# Designing an antibody Fv against a YjcQ family protein

The surface this binder covers combines a helix, bearing acidic and hydrophobic side chains, with neighbouring strands and loops dotted with charges. It belongs to a YjcQ family protein from Staphylococcaceae, and the binder is an antibody Fv. All structures and binding effects here are model predictions, not experimental findings.

Target sequence: MNKQKLRYAMLKEIENGKEEISAKSFEISHDDFAEQAIFLKREGYITNYCKGDNIIWLEKGKTRLTQAGENYLQENSTIGKSYKLAKEIRDWMK

Starting design: VH: EVQLVESGGGLVQPGGSLRLSCAASGFTFRSYDISWVRQAPGKGLEWVASIIVKYGAPDYADSVKGRFTISADTSKNTAYLQMNSLRAEDTAVYYCAREGKSGSYFDLWGQGTLVTVSS VL: DIQMTQSPSSLSASVGDRVTITCRASQDIEPKLAWYQQKPGKAPKLLIYSASNLESGVPSRFSGSGSGTDFTLTISSLQPEDFATYYCQQFNIIPFTFGQGTKVEIK

The predicted pose of the binder on its target:
Amino acid sequence: MNKQKLRYAMLKEIENGKEEISAKSFEISHDDFAEQAIFLKREGYITNYCKGDNIIWLEKGKTRLTQAGENYLQENSTIGKSYKLAKEIRDWMK
Amino acid sequence: EVQLVESGGGLVQPGGSLRLSCAASGFTFRSYDISWVRQAPGKGLEWVASIIVKYGAPDYADSVKGRFTISADTSKNTAYLQMNSLRAEDTAVYYCAREGKSGSYFDLWGQGTLVTVSS
Amino acid sequence: DIQMTQSPSSLSASVGDRVTITCRASQDIEPKLAWYQQKPGKAPKLLIYSASNLESGVPSRFSGSGSGTDFTLTISSLQPEDFATYYCQQFNIIPFTFGQGTKVEIK
């Protein structure tokens, strides 16, 4: 699983206003998703995450991009172009 | 018996440090989130910090961020609250609490340990 | 941060009375609200989670209702052991916050 790609996809779906973003959204393990959500919050790219029953997820209105998160999306536009074209998100993140 | 037991409270001067312990028994410690909740004398309840034990991922109230550190040791079934740069307003009974499986409500509480910060 | 406001701050009631305590959130918290009972010198005890779910071992005279911003804890027939302070708590968004408490005194 490519961490830079997953981080980009998570931030992009927040920017797009997706209602709920979870491990299921990207067909990855809960641990892989949780580790990146924790990273994004710790490093200041997002404001918060949701948790319960050993699961982390993101929700519209509870998780917002920070300026650093917006900058990351702009600075990684090459990843964004390939993400927009991806047919299978699981394969794209490999 | 399912329980949480706090220890480590006491009298400390402003600027001092204390480490609180929360020993868990009777449940699978690493499967739960643990919080510290405090109550100043005669006042209400205030959430202080939480840790997702599985990931070692902490969260803090703004009032303690940068001064307090929550941690957990799964080999000892114990959570800790390291409190540095203590202030008079940190005076409170400190409870550790277990978060519920379906949300961050507190379904198990210890009996609390008193921290007094006074000159 | 979500402010939680309880009403009333205190009340006196007789054994057998129906007691209602309200809690208002400063913004929508879904049903992500819990109610606690605390007796003097004791730790809080969970009564209700997710607005209306009775915690195991809690007497059925306790019930909760509400969603969004307005929530209610009801004691259908007050008992002498219900003398305590009651707190609501939201767990929708960090930081988790409590109401200021409602003290229930038995006449």

Numbering runs sequentially along each chain. Binder residues are marked VH or VL, and the rest belong to the target. Each variant is built on and compared with the reference, the best design so far.

## CDR-H2 and its surroundings

VH D33 packs and forms a salt bridge with target K51, which VH S50 grazes. VH Y55 hydrogen-bonds to target D31 and rests on D31, A34 and I38. Is VH D33->Q/S50->I/Y55->D a predicted upgrade? No, it is a steep downgrade, and the model cannot place the binder with confidence. Losing a charge pair and putting an acid beside D31 could both hurt, but their effects cannot be separated here.

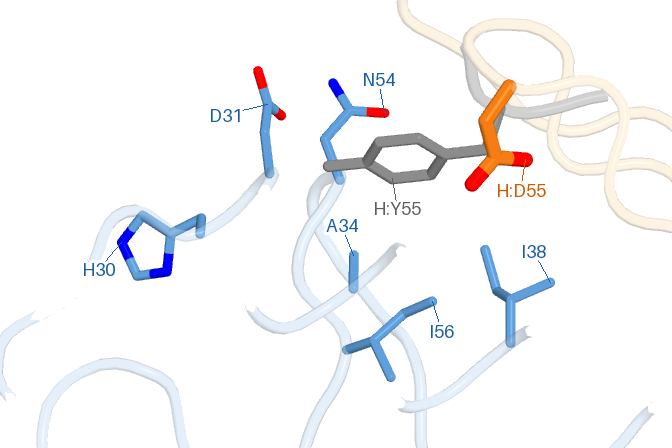
VH Y55->D laid onto the earlier pose near target D31, A34 and I38, with the old side chain gray, the new one orange and target residues blue. Throughout, dashed lines are the polar contacts of just the one model drawn; the text goes by what most predictions agree on, which may be fewer bonds.

Does VH Y55->R alone, replacing that ring on the helix, give the target a stronger predicted partner? No, a much weaker one. Arginine forms a salt bridge with D31, packs on A34 and I38 and hydrogen-bonds to the N54 backbone, while VH I52 loses its packing on target Y49. A flexible, charged side chain probably covers this patch less well than a flat ring.

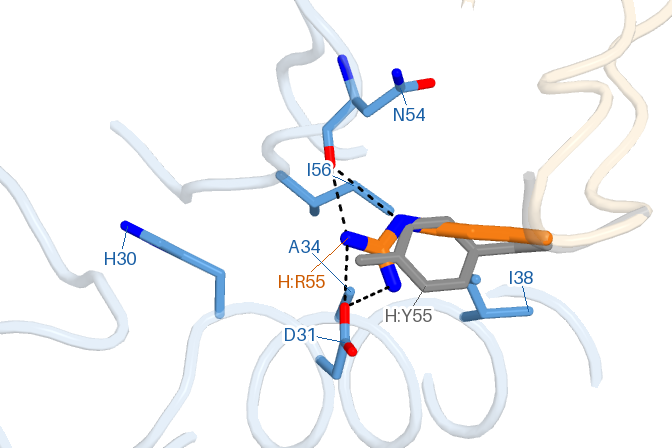
VH Y55->R beside target D31, A34, I38 and N54.

Besides the ring of VH Y55, the reference has VH D59 paired with target K41, while VL F96 makes no steady contact. Would you regret ordering VH Y55->E/D59->G with VL F96->L? Probably, since predicted binding gets far worse and no reliable pose emerges. Repulsion from D31 and the missing partner for K41 are plausible causes, though neither is isolated.

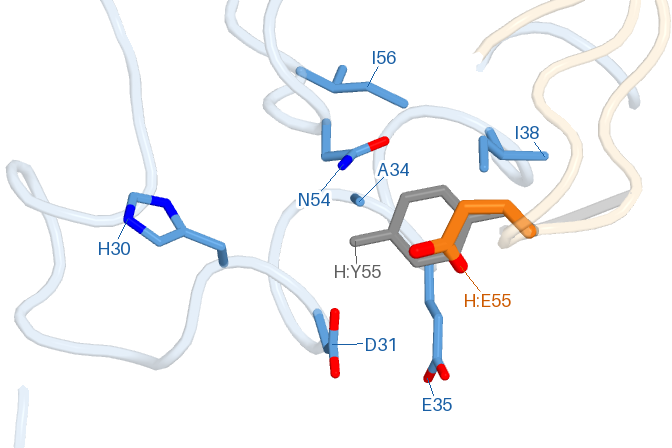
VH Y55->E laid onto the earlier pose near target D31, A34, E35 and I38.

VH S50 only brushes target K51. Is predicted binding lower or higher after VH S50->A? Neither; it is essentially the same. Alanine makes no steady contact, suggesting that the hydroxyl adds little. The reference stays.

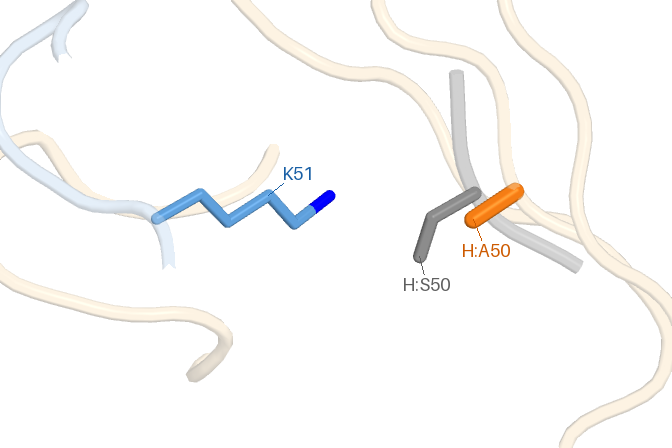
VH S50->A near target K51.

## CDR-L3 and the heavy-chain loops

VL I94 lies just within reach of target K41 and N48. If we introduce VL I94->Q, what happens to binding? It is predicted to increase, and this variant becomes the reference. Glutamine hydrogen-bonds to K41. Elsewhere, VH Y55 gains packing on target E35 and VH D59 gains a hydrogen bond to target Y49. An amide likely suits the lysine's charged tip better than a hydrocarbon does.

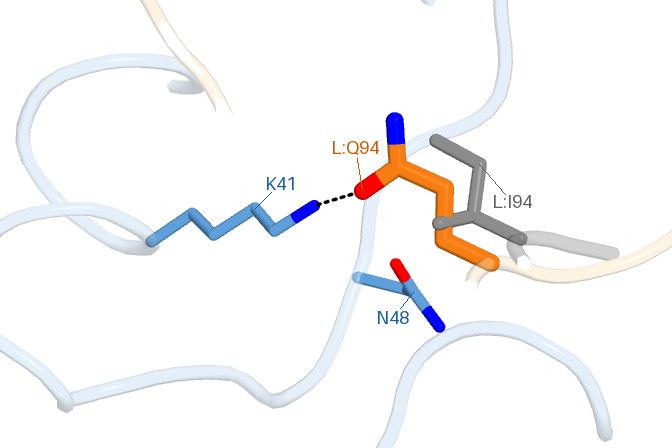
VL I94->Q beside target K41 and N48.

VH D33 and VH K54 form salt bridges with target K51 and D31 respectively, and VH A57 packs on I38. Is VH D33->Q/K54->R/A57->L an upgrade? No, the prediction is a large downgrade, with the pose left uncertain. Glutamine gives up a charge, and the larger arginine and leucine may crowd the helix, but no single change can be blamed.

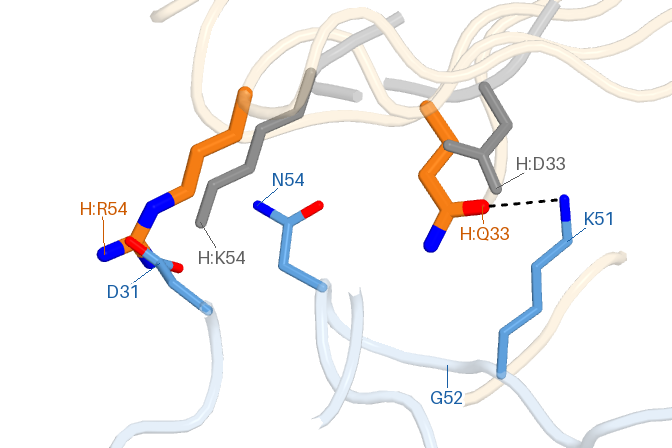
VH D33->Q/K54->R with target D31, K51, G52 and N54.

VH K101 shares a backbone-to-backbone hydrogen bond with target D53, while VH I34 and VH Y105 have no steady contact. Does VH I34->M/K101->R/Y105->W give the target a stronger partner? Yes, a stronger one in the model, and all three changes pass into the reference. Arginine keeps the backbone bond, methionine and tryptophan make no steady contact, and VH D33 picks up packing on K51. Better support for the loops is possible, but the contacts neither clearly explain the gain nor credit any one change.

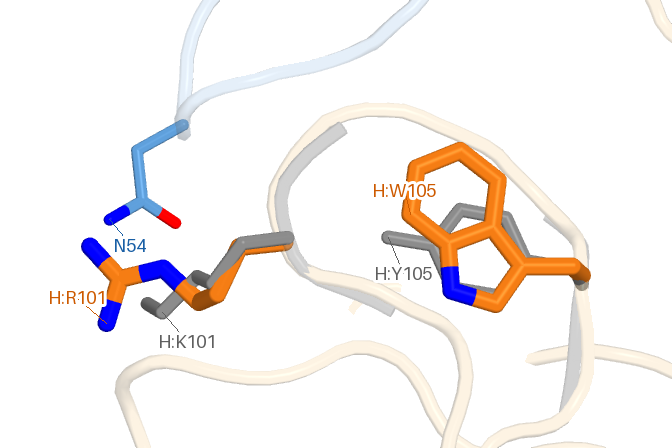
VH K101->R/Y105->W with target N54.

## CDR-L2, CDR-H3 and CDR-L3

VL E55 has no lasting contact with the target. Would you regret ordering VL E55->Q? Not really; predicted binding is unchanged. Glutamine makes no lasting contact either, so this charge seems unimportant. The change is not kept.

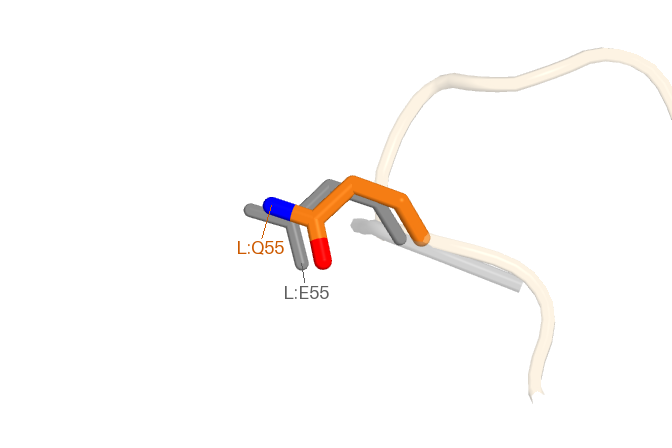
VL E55->Q, with no target residue close enough to draw.

VH S104 skims target K51. Is predicted binding lower or higher after VH S104->T? It is about level, and serine stays. Threonine skims K51 too, while VH D33 loses its packing on that lysine, which suggests that this packing matters little by itself.

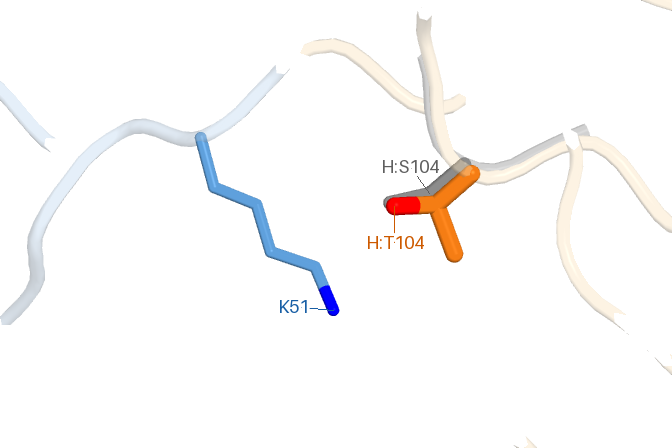
VH S104->T near target K51.

VL I93 packs against target K62. What happens to binding with VL I93->L? It is predicted to stay put, as does the reference. Leucine also packs on K62, so either hydrophobic shape appears to serve.

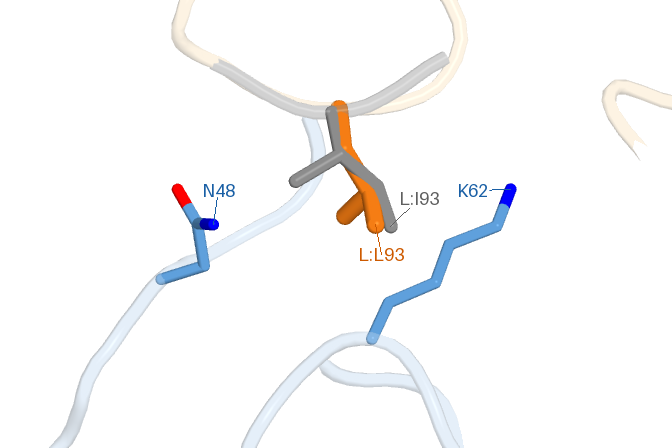
VL I93->L beside target N48 and K62.

## CDR-H2, CDR-H1 and nearby positions

VH Y55 now hydrogen-bonds to target D31 and packs on A34, E35 and I38. Is VH Y55->F an upgrade? No, the model calls it a sideways move, and tyrosine stays. Phenylalanine gives up the hydrogen bond but packs on D31, A34, E35 and I38. The ring, more than its hydroxyl, seems to be what counts.

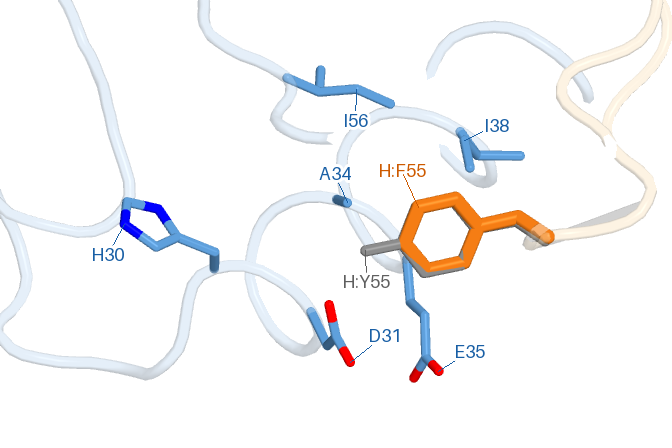
VH Y55->F against target D31, A34, E35 and I38.

VH K54 forms a salt bridge with target D31. Does VH K54->G give the target a stronger predicted partner? No, a far weaker one, with no dependable pose. Glycine removes the charge pair and may loosen the loop that presents VH Y55. Even the charge-preserving arginine appeared in a poor variant, although other changes cloud that comparison.

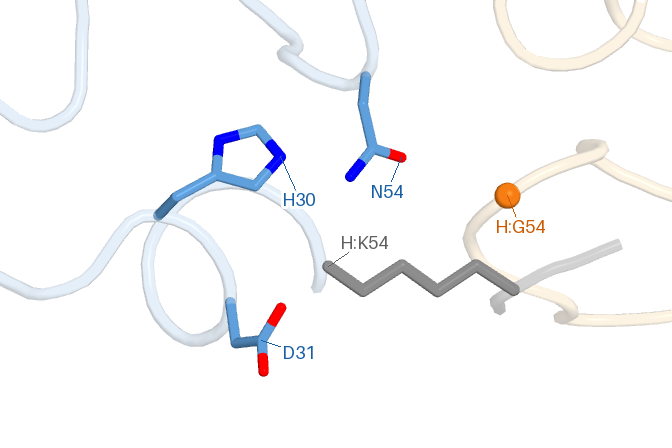
VH K54->G near target H30, D31 and N54.

VH R30, VL S52 and VL N53 all lack steady contact with the target. Would you regret ordering VH R30->S with VL S52->D/N53->T? Not really; predicted binding is about the same, and the reference stands. The replacements make no steady contact either, which probably explains why the shift in charge is tolerated.

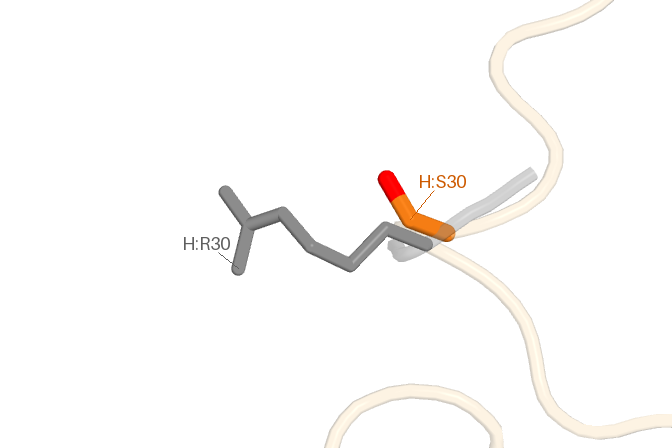
VH R30->S, with no target residue near enough to show.

Consider again VH Y55, bonded to target D31 and lying across A34, E35 and I38. Is predicted binding lower or higher after VH Y55->S? Much lower, and the model finds no trustworthy placement. Serine has a hydroxyl but is presumably too small to cover the helix. Together with the arginine and phenylalanine variants, this points to a need for an aromatic ring.

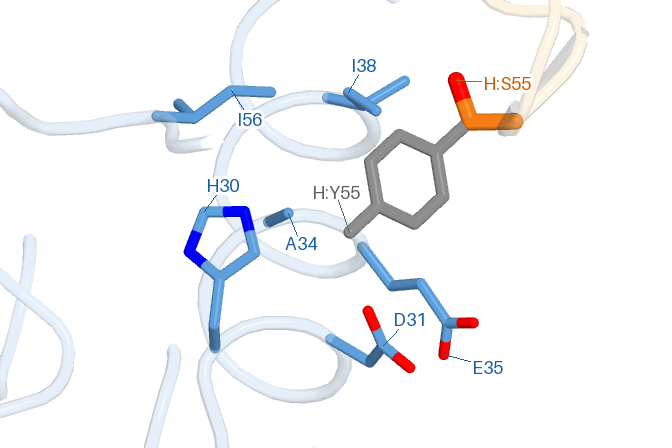
VH Y55->S laid onto the earlier pose near target D31, A34, E35 and I38.

VH S31 makes only glancing contact with target N54 in the reference. If we introduce VH S31->Y, what happens to binding? The prediction holds steady, so serine remains. Tyrosine touches N54 just as lightly, and its extra bulk apparently finds nothing useful to cover.

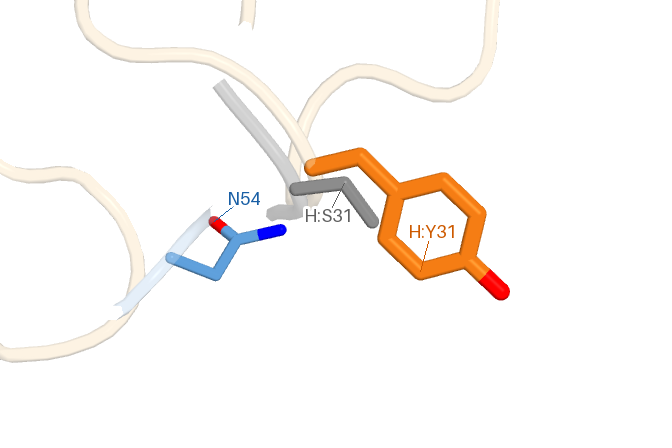
VH S31->Y near target N54.

VH D33 both packs on target K51 and pairs with its charge. Is VH D33->L an upgrade? No, it is a large predicted downgrade. Leucine still packs on K51, but the salt bridge is gone, and VH D59 loses its hydrogen bond to target Y49. The negative charge is likely what matters, consistent with the poor showing of both variants carrying glutamine here.

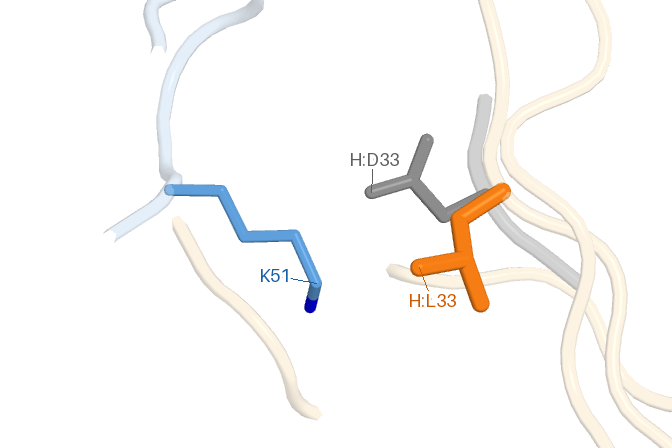
VH D33->L beside target K51.

## The whole interface

The best design overall carries VH I34->M/K101->R/Y105->W and VL I94->Q. It is predicted to bind better than the start, and its interface is modelled with confidence.

Final design: VH: EVQLVESGGGLVQPGGSLRLSCAASGFTFRSYDMSWVRQAPGKGLEWVASIIVKYGAPDYADSVKGRFTISADTSKNTAYLQMNSLRAEDTAVYYCAREGRSGSWFDLWGQGTLVTVSS VL: DIQMTQSPSSLSASVGDRVTITCRASQDIEPKLAWYQQKPGKAPKLLIYSASNLESGVPSRFSGSGSGTDFTLTISSLQPEDFATYYCQQFNIQPFTFGQGTKVEIK

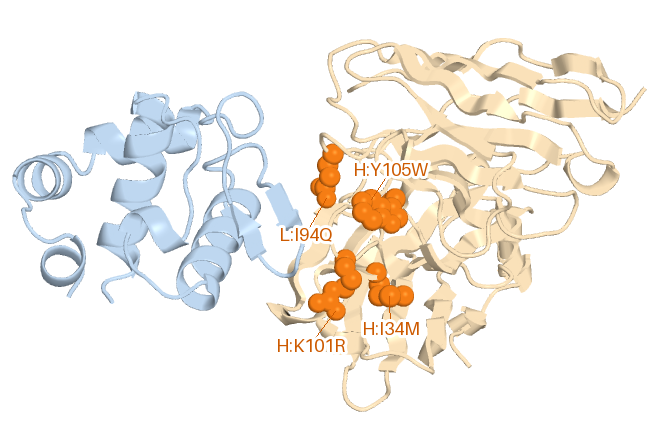
The final complex, with the target pale blue, the binder pale orange and side chains that differ from the start shown as orange spheres.

The predictions favor an aromatic ring, tyrosine or phenylalanine, at VH 55 over target A34, E35 and I38. They also favor lysine at VH 54 facing D31, aspartate at VH 33 facing K51, and glutamine over isoleucine at VL 94 beside K41. VH M34, R101 and W105 are supported only as a set.

Other modelled contacts are worth preserving, though not tested singly: the acids VH E99, VH D59 and VL E30 meet target K51, K41 and K62 respectively, and VH I52 and VH A57 pack on Y49 and I38. VL 93 accepts isoleucine or leucine against K62, and the peripheral changes tried mostly make little difference.

The predictions argue against a small or charged residue at VH 55, glycine at VH 54 and a neutral residue at VH 33. Above all, they favor keeping the ring on the helix and the opposite charges that face target D31 and K51.